Our starting design was a minibinder of 74 residues, set against a bacterial transglutaminase-like domain-containing protein.

Here is the target: MQKAVKVGEKLGLSKEAALTLAELRTPELIQDFINTIPWNTEPDGDTARSVSEVLRLRQAHCVEGAFVGACALWMAGRQPLLMDMGASAADVDHVVALFRRGQYWGAISKSNSPFLRYRDPIYRTLRELSISFFPQYVLKRSKTLRTYSVSIDLQKYDPALWVTHQGYCLEMIETLTSARHFNLLPNDFEDDQLRPIDTIEAHSNNLTEHVEPKKIIRLDGHLSPPSPLDQAASAEK

And here is the starting binder: LYRRYRKFLRMVIRQLARMTSPRIRALIEAVIDRLMAKVAELEAAGAPDDDSDDPNGEDSEESLTAQYQAALAQ

Structure prediction before any mutation:
Amino acid sequence: MQKAVKVGEKLGLSKEAALTLAELRTPELIQDFINTIPWNTEPDGDTARSVSEVLRLRQAHCVEGAFVGACALWMAGRQPLLMDMGASAADVDHVVALFRRGQYWGAISKSNSPFLRYRDPIYRTLRELSISFFPQYVLKRSKTLRTYSVSIDLQKYDPALWVTHQGYCLEMIETLTSARHFNLLPNDFEDDQLRPIDTIEAHSNNLTEHVEPKKIIRLDGHLSPPSPLDQAASAEK
Amino acid sequence: LYRRYRKFLRMVIRQLARMTSPRIRALIEAVIDRLMAKVAELEAAGAPDDDSDDPNGEDSEESLTAQYQAALAQ
Repeated sequence: MQKAVKVGEKLGLSKEAALTLAELRTPELIQDFINTIPWNTEPDGDTARSVSEVLRLRQAHCVEGAFVGACALWMAGRQPLLMDMGASAADVDHVVALFRRGQYWGAISKSNSPFLRYRDPIYRTLRELSISFFPQYVLKRSKTLRTYSVSIDLQKYDPALWVTHQGYCLEMIETLTSARHFNLLPNDFEDDQLRPIDTIEAHSNNLTEHVEPKKIIRLDGHLSPPSPLDQAASAEK
Repeated sequence: LYRRYRKFLRMVIRQLARMTSPRIRALIEAVIDRLMAKVAELEAAGAPDDDSDDPNGEDSEESLTAQYQAALAQ
């Protein structure tokens, strides 16, 4: 649509980038597009490039996918909202782009894990939405998701900070970091009371779009034979 | 809050280690200096989350300082 292209150009996108994102009229189409961008498997993994840079480089991590998703939502006439989900110290945090259908929340989510992607707009609260990630948000055998933030409205910030910035969008990352967060675990629930994932759960969590050898969860070979997925993951590196 | 800022500081220190442009490095160093002051401020305020879920101590003040010095030497 011409109006969506104009919005994208006003945000600082090139005409080509604006035409590409303007075609993404629904959250489902936006998620499908983001899934076509290869996962960033570079050793420093913690990248935070702008929308323009992600489209140019064709690599993205979660916050970068959320920036692209929020930009496309804005161009489609929706609010460009983010939510930050904080993990325990050993694990990485996760950022999603939020959207609404009536009173319900959904999310566009870029992840190497097939289980941490798109959320249909069926959640009444951000807490419900965040909890939907909890069972499969794992490092080694530990479930690590801990917090979720308020919604963060990107309209309040200069688009140059997240749409066109060259380098890493550190000012926007600090905005996400400083936003108010809420705990997911009950106040009297200690981390070591969480049940570690078992072998079949670990096997399923090794299913990823791109191999990340440092994140492969070691299975107990004495209790279970190696699966074809474990053999395929190892062979790709 | 304190824990999230420590994780952010670690992220920025890692980014410095990857940058070669003197101009970009100087900008990142300024961010690191500001974040270290912020972390110290939050620690001095008695932040209740300093019982952190950092079992390896990767986000400790000593560890982050060592990581920063290593990144500066590159």

Every structure and outcome that follows was computed rather than measured.

The binder lay with its first helix along the target. Near the beginning of that helix, R4 and Y5 met the target's surface around T177, while K7 reached the target's stretch from A87 to D93. The binder's F8, M11 and V12 covered a nonpolar patch around the target's L170 and I173. Further along, binder residues R14, Q15 and R18 met target residues D46, Y168 and D44, respectively. From the second helix, R34 paired with the target's E174, and from a loop, D53 rested on the target's S88 and A89.

Each step was made from the best design so far, which I will call the baseline.

## Step 1: A30K

We began with A30K, and predicted binding held. The alanine sat in the binder's second helix with no lasting contact to the target, and the lysine found none either. The added length and charge apparently had nothing to act on, and the starting design remained the baseline.

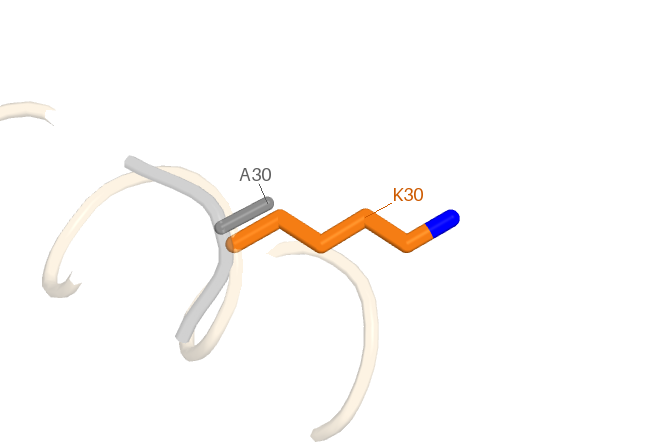
Close-up of A30K, with the old side chain gray and the new one orange; target residues, blue in these close-ups, are too distant to appear here. Here and below, any dashes link polar atoms that lie close in one sampled model; the text counts only contacts that most of the models share.

## Step 2: K7H

In this step, K7H made the binder far less sticky in the prediction. On the first helix, K7 had hydrogen-bonded to the backbone of the target's A87, S88 and D91, leaned on its A89 and formed a salt bridge with its D93. The histidine variant could not be placed reliably. Histidine is shorter than lysine and mostly uncharged, so it probably could neither reach those backbone oxygens nor balance the aspartate.

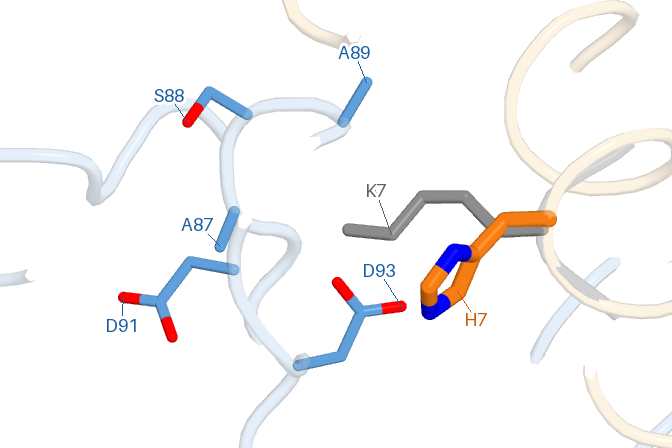
K7H, with the variant laid onto the earlier design's pose, beside target residues A87, S88, A89, D91 and D93.

## Step 3: R4I and F8W

Introducing R4I and F8W into the first helix sharply lowered the predicted affinity. R4 had hydrogen-bonded to the backbone of the target's T177 and A179 and rested against its H181, while F8 had covered the target's L170, I173 and E174. No dependable arrangement emerged for the variant. An isoleucine side chain cannot donate hydrogen bonds, and tryptophan may have been too bulky, but we cannot divide the loss between changes that came together.

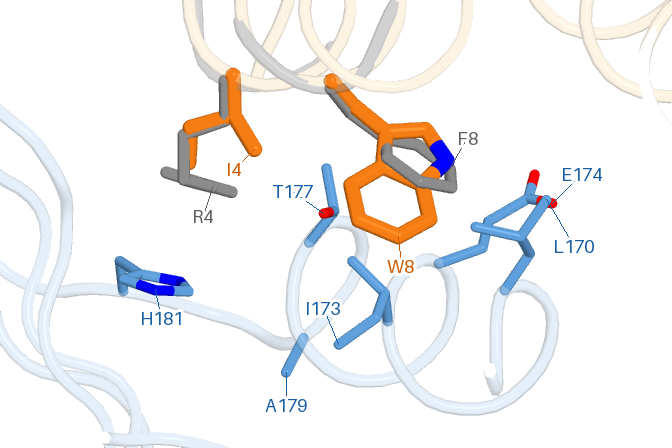
R4I and F8W, laid onto the earlier design's pose, with target residues L170, I173, E174, T177, A179 and H181.

## Step 4: Y5S

With Y5S, computed binding came out weaker than for the baseline. This first-helix tyrosine had lain across the target's E174, T177 and S178, with a hydrogen bond to E174. With serine, the binder's position became uncertain. Serine keeps a hydroxyl but holds it close to the backbone, so the likely cost was both the ring's surface and its reach.

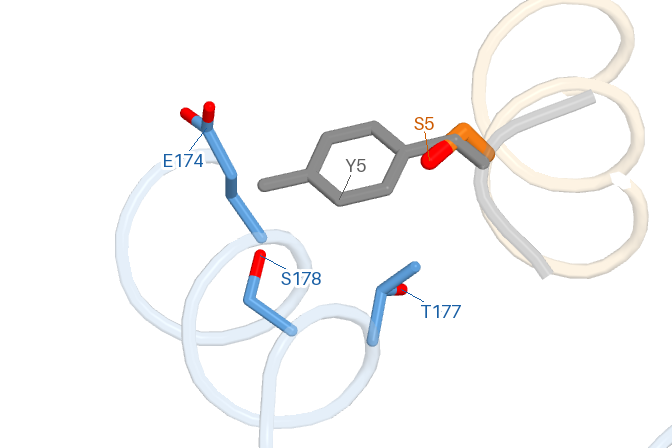
Y5S beside target residues E174, T177 and S178.

## Step 5: K7M

Next came K7M, and modelled binding worsened greatly. Where lysine had tied the binder to the target's backbone and to its D93, methionine left no trustworthy pose to inspect. The comparison is useful because methionine is flexible and nearly as long as lysine, yet has no charged, hydrogen-donating tip. Filling the space was apparently not enough.

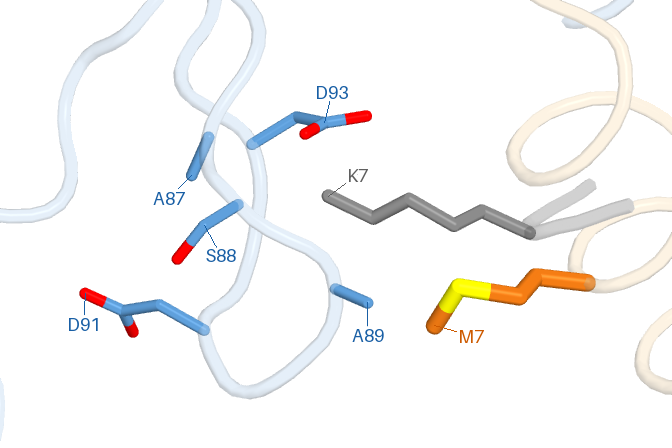
K7M among target residues A87, S88, A89, D91 and D93.

## Step 6: Q15L and M19E

Together, Q15L and M19E made the binder stickier toward the target in the model. On the first helix, Q15 had touched the target's Y168, and L15 touched both that ring and the target's T47. In the loop just beyond, M19 had lacked a stable partner, whereas E19 hydrogen-bonded to Y168. Elsewhere, the binder's I28 settled against Y168, and its R18 gained a hydrogen bond to the backbone of the target's P43.

A tyrosine offers a ring for nonpolar packing and a hydroxyl for hydrogen bonding, and this pair plausibly served both, though neither change was tested alone. Both were carried into the new baseline.

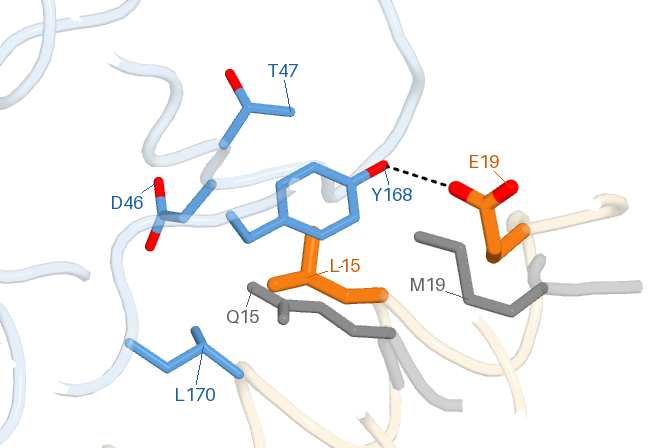
Q15L and M19E with target residues D46, T47, Y168 and L170.

## Step 7: R4Y

Putting R4Y into that baseline lowered its expected affinity by a wide margin. Arginine had bonded to the backbone of the target's T177 and A179, beside its H181, and the tyrosine variant had no clear seat on the target. A ring might pack against histidine, but it would be a poor substitute for arginine's flexible reach and array of donors. Here, replacing R4 was enough by itself to cause a large loss.

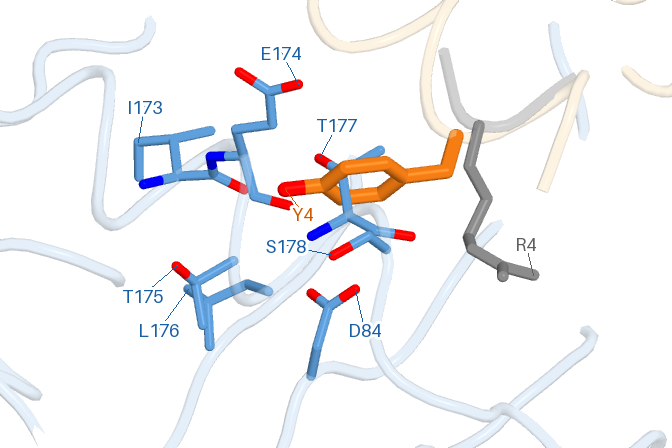
R4Y, laid onto the earlier design's pose, with target residues D84 and I173 through S178.

## Step 8: K7H and E19Y

With K7H and E19Y, predicted binding came out far weaker than for the baseline. The changes removed the lysine that paired with the target's D93 and nearby backbone, and the glutamate that bonded to its Y168. The resulting complex was too uncertain to read. K7H had already been very costly alone and could account for this result, so we learned little about E19Y.

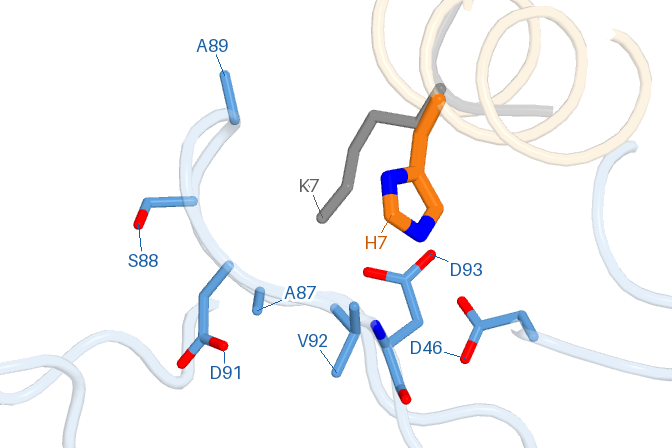
K7H, laid onto the earlier design's pose, with target residues including A87, S88, D91 and D93.

## Step 9: Y2R

The change here was Y2R, and computed binding stayed about level. Although position 2 belonged to the binder's first helix, neither tyrosine nor arginine kept in touch with the target. Neighbours on a helix point in different directions, which probably explains such tolerance so close to the binder's R4. The change was not kept.

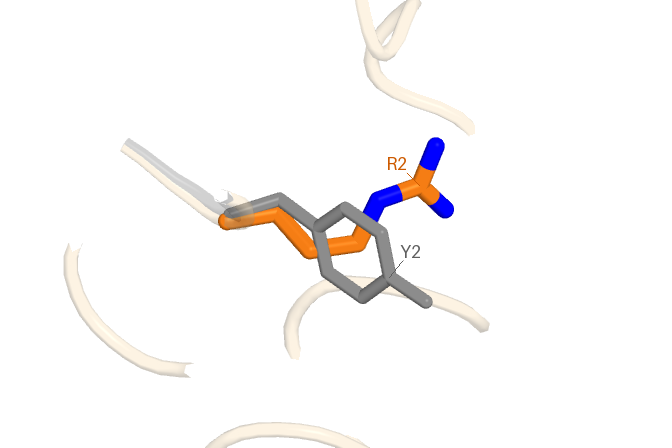
Y2R, with no target residue near enough to be drawn.

## Step 10: D59L

In this step, D59L rendered the binder stickier, according to the prediction. The aspartate, in a binder loop, had only grazed the target's A89, while leucine packed against it. The binder's R4 also gained a hydrogen bond to the target's H181. Alanine's methyl group offers nothing to a carboxylate, which is costly to pull out of water, so a nonpolar partner probably suited it better. L59 joined the baseline.

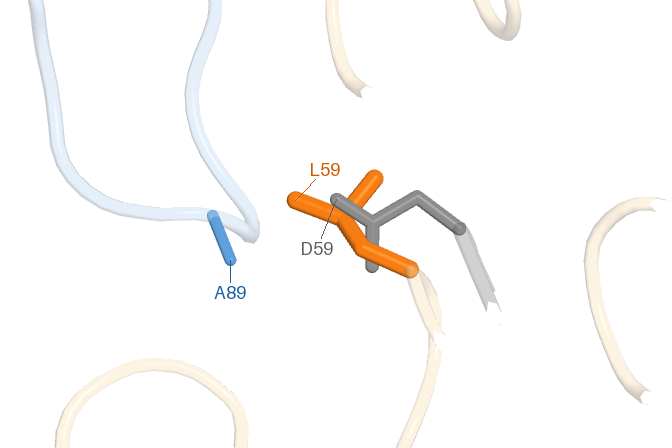
D59L beside target residue A89.

## Step 11: Y5Q

Introducing Y5Q reduced the modelled affinity. Glutamine still touched the target's T177 and made a hydrogen bond to its S178, but the tyrosine's bond and packing with its E174 were gone. The binder's R3 picked up contacts, while its M11 left the target's I173 and its R10 lost a bond to the backbone of the target's A89. The new contacts apparently did not repay the loss of the ring, and Y5 stayed.

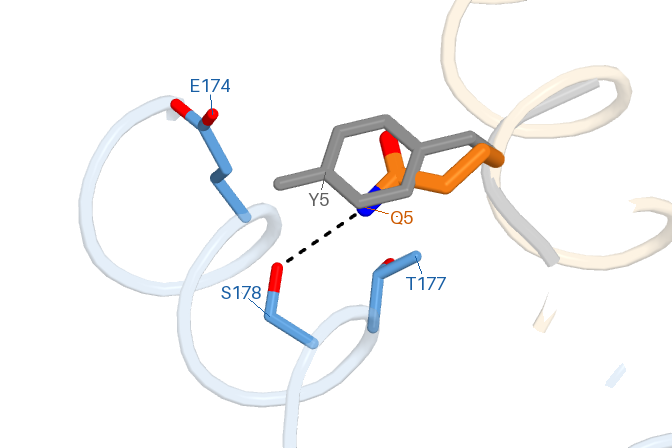
Y5Q with target residues E174, T177 and S178.

## Step 12: L15K

With L15K, binding was predicted to be weaker than for the baseline. Lysine stayed against the target's Y168 and reached the backbone of its D46, but gave up leucine's packing on its T47. Despite some new contacts nearby, the binder's M11 and V12 lost their hold on the target's I173 and L170, respectively. A charge at this spot may have unsettled the neighbouring nonpolar patch, and the baseline kept its leucine.

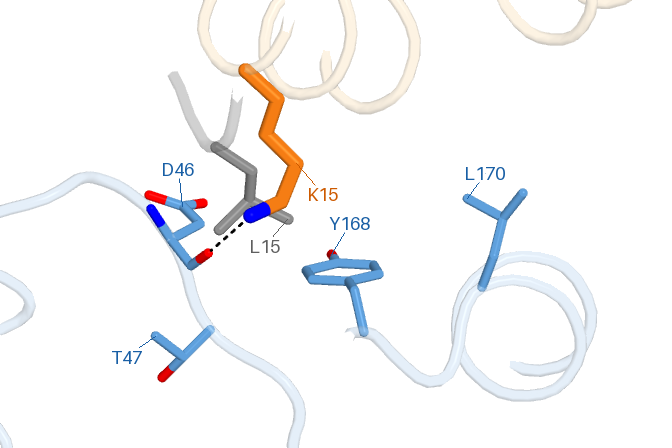
L15K with target residues D46, T47, Y168 and L170.

## Step 13: L1T and R14V

Then came L1T with R14V, and computed binding worsened. At the binder's tip, L1 had brushed the target's T177 and S178, and threonine made no persistent contact. On the first helix, R14 had by now been resting on the target's D44, which valine scarcely reached. Losing a long, positive side chain beside an acidic loop is a plausible cause, but this step could not separate it from the effect of L1T.

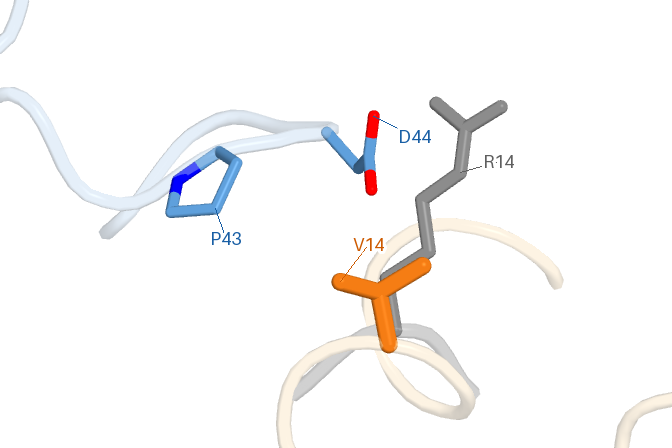
R14V beside target residues P43 and D44.

## Step 14: L59F

L59F left the binder less sticky in the model. Phenylalanine lay against the target's A89 just as leucine had, so the local contact does not explain the difference. Elsewhere, the binder's R10 and R18 lost their hydrogen bonds to the backbone of the target's A89 and P43, and R18 came near the target's R49, another positive charge. Perhaps the larger, stiffer ring shifted the binder. Leucine remained in place.

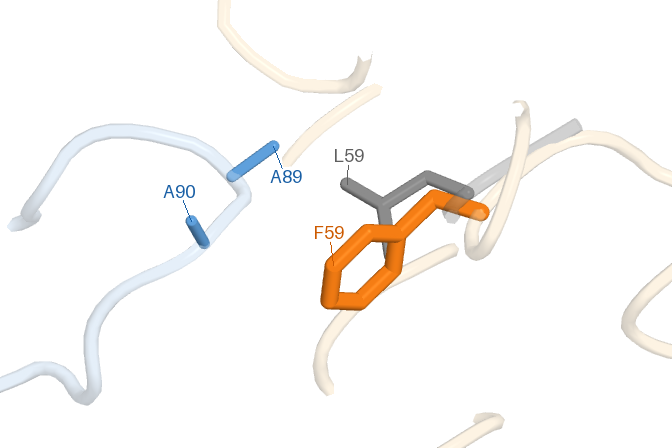
L59F beside target residues A89 and A90.

## Step 15: Y5R

Bringing Y5R into the binder lowered its predicted affinity. Arginine hydrogen-bonded to the target's S178, but reproduced neither the tyrosine's packing nor its bond to the target's E174. You might have expected a salt bridge with that glutamate, yet none appeared. Serine, glutamine and arginine had now all fallen short, suggesting that this site favored a flat ring with a hydroxyl at its far end.

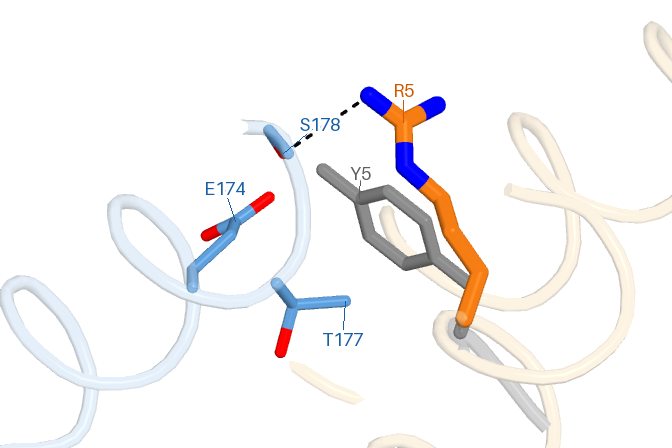
Y5R with target residues E174, T177 and S178.

## Step 16: E58V

With E58V, modelled binding fell below the baseline. The glutamate, in a binder loop, had made only glancing contact with the target's A89 and A90, and valine had no regular partner. The binder's D53 came off the target's S88, although the bond from its E19 to the target's Y168 showed up again. The loop may have changed shape, but these contacts give no firm explanation.

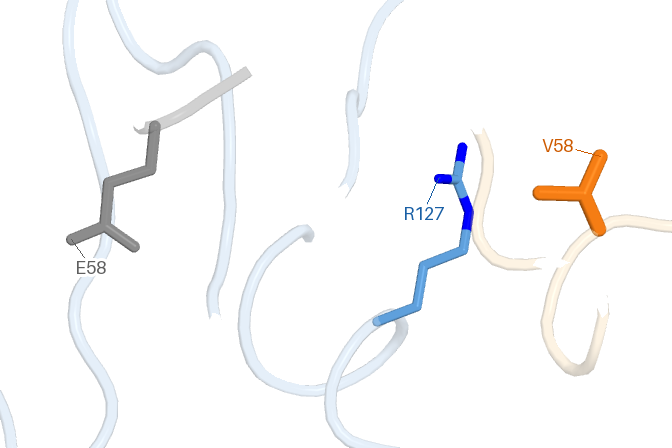
E58V, with the old binder laid onto the new pose and target residue R127 drawn.

## Step 17: K7L and R34Q

Introducing K7L and R34Q cut the expected affinity severely. K7 had formed a salt bridge with the target's D93, and R34, on the second helix, with its E174. Both replacements were neutral, and the variant found no convincing placement. The loss matched every other replacement of K7, so we cannot tell how much R34Q added.

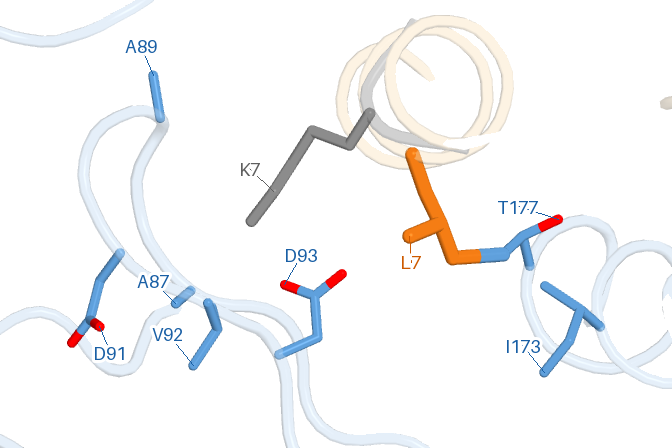
K7L with target residues including A87, A89, D91, V92 and D93.

## Step 18: E43R

In this step, E43R made the binder stickier by prediction. Neither glutamate nor arginine at this second-helix position kept any contact with the target, so the contacts do not explain the gain. A more positive binder might suit this acidic site from a distance, although A30K and Y2R also added positive charge without benefit. The change was carried forward.

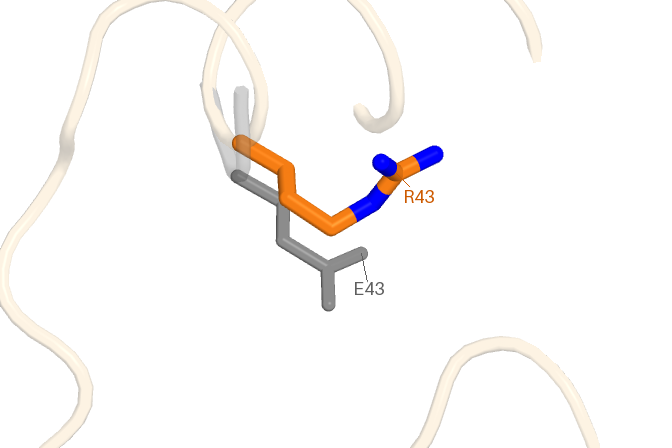
E43R, with no target residue close enough to be shown.

## The resulting design

The best design overall carried Q15L, M19E, E43R and D59L, and its predicted binding was far better than that of the start.

Here is its sequence: LYRRYRKFLRMVIRLLARETSPRIRALIEAVIDRLMAKVAELRAAGAPDDDSDDPNGELSEESLTAQYQAALAQ

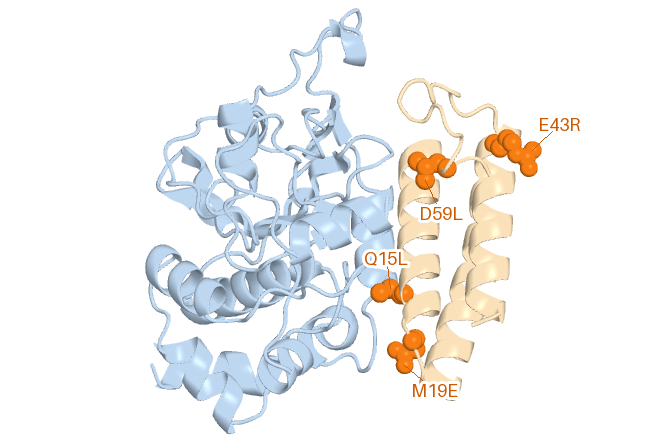
The whole final complex, with the target pale blue, the binder pale orange and the side chains that differ from the start as orange spheres.

So what did this target want from a binder? Above all, the predictions favored long, positive hydrogen-bond donors on the first helix: lysine at position 7 for the target's D93 and nearby backbone, and arginine at position 4 for the backbone of its T177 and A179. They also favored tyrosine at position 5, lying against the target's E174. The binder's F8, M11 and V12 covered the target's L170 and I173, and its R14 and R34 met acidic residues, though none of these was changed alone.

Around that core, the predictions preferred leucine at 15 together with glutamate at 19 beside the target's Y168, leucine at 59 against its A89, and, for less clear reasons, arginine at 43 and glutamate at 58. They argued against histidine or nonpolar side chains at 7, tyrosine at 4, polar side chains without the ring at 5, lysine at 15, and either aspartate or a bulky phenylalanine at 59.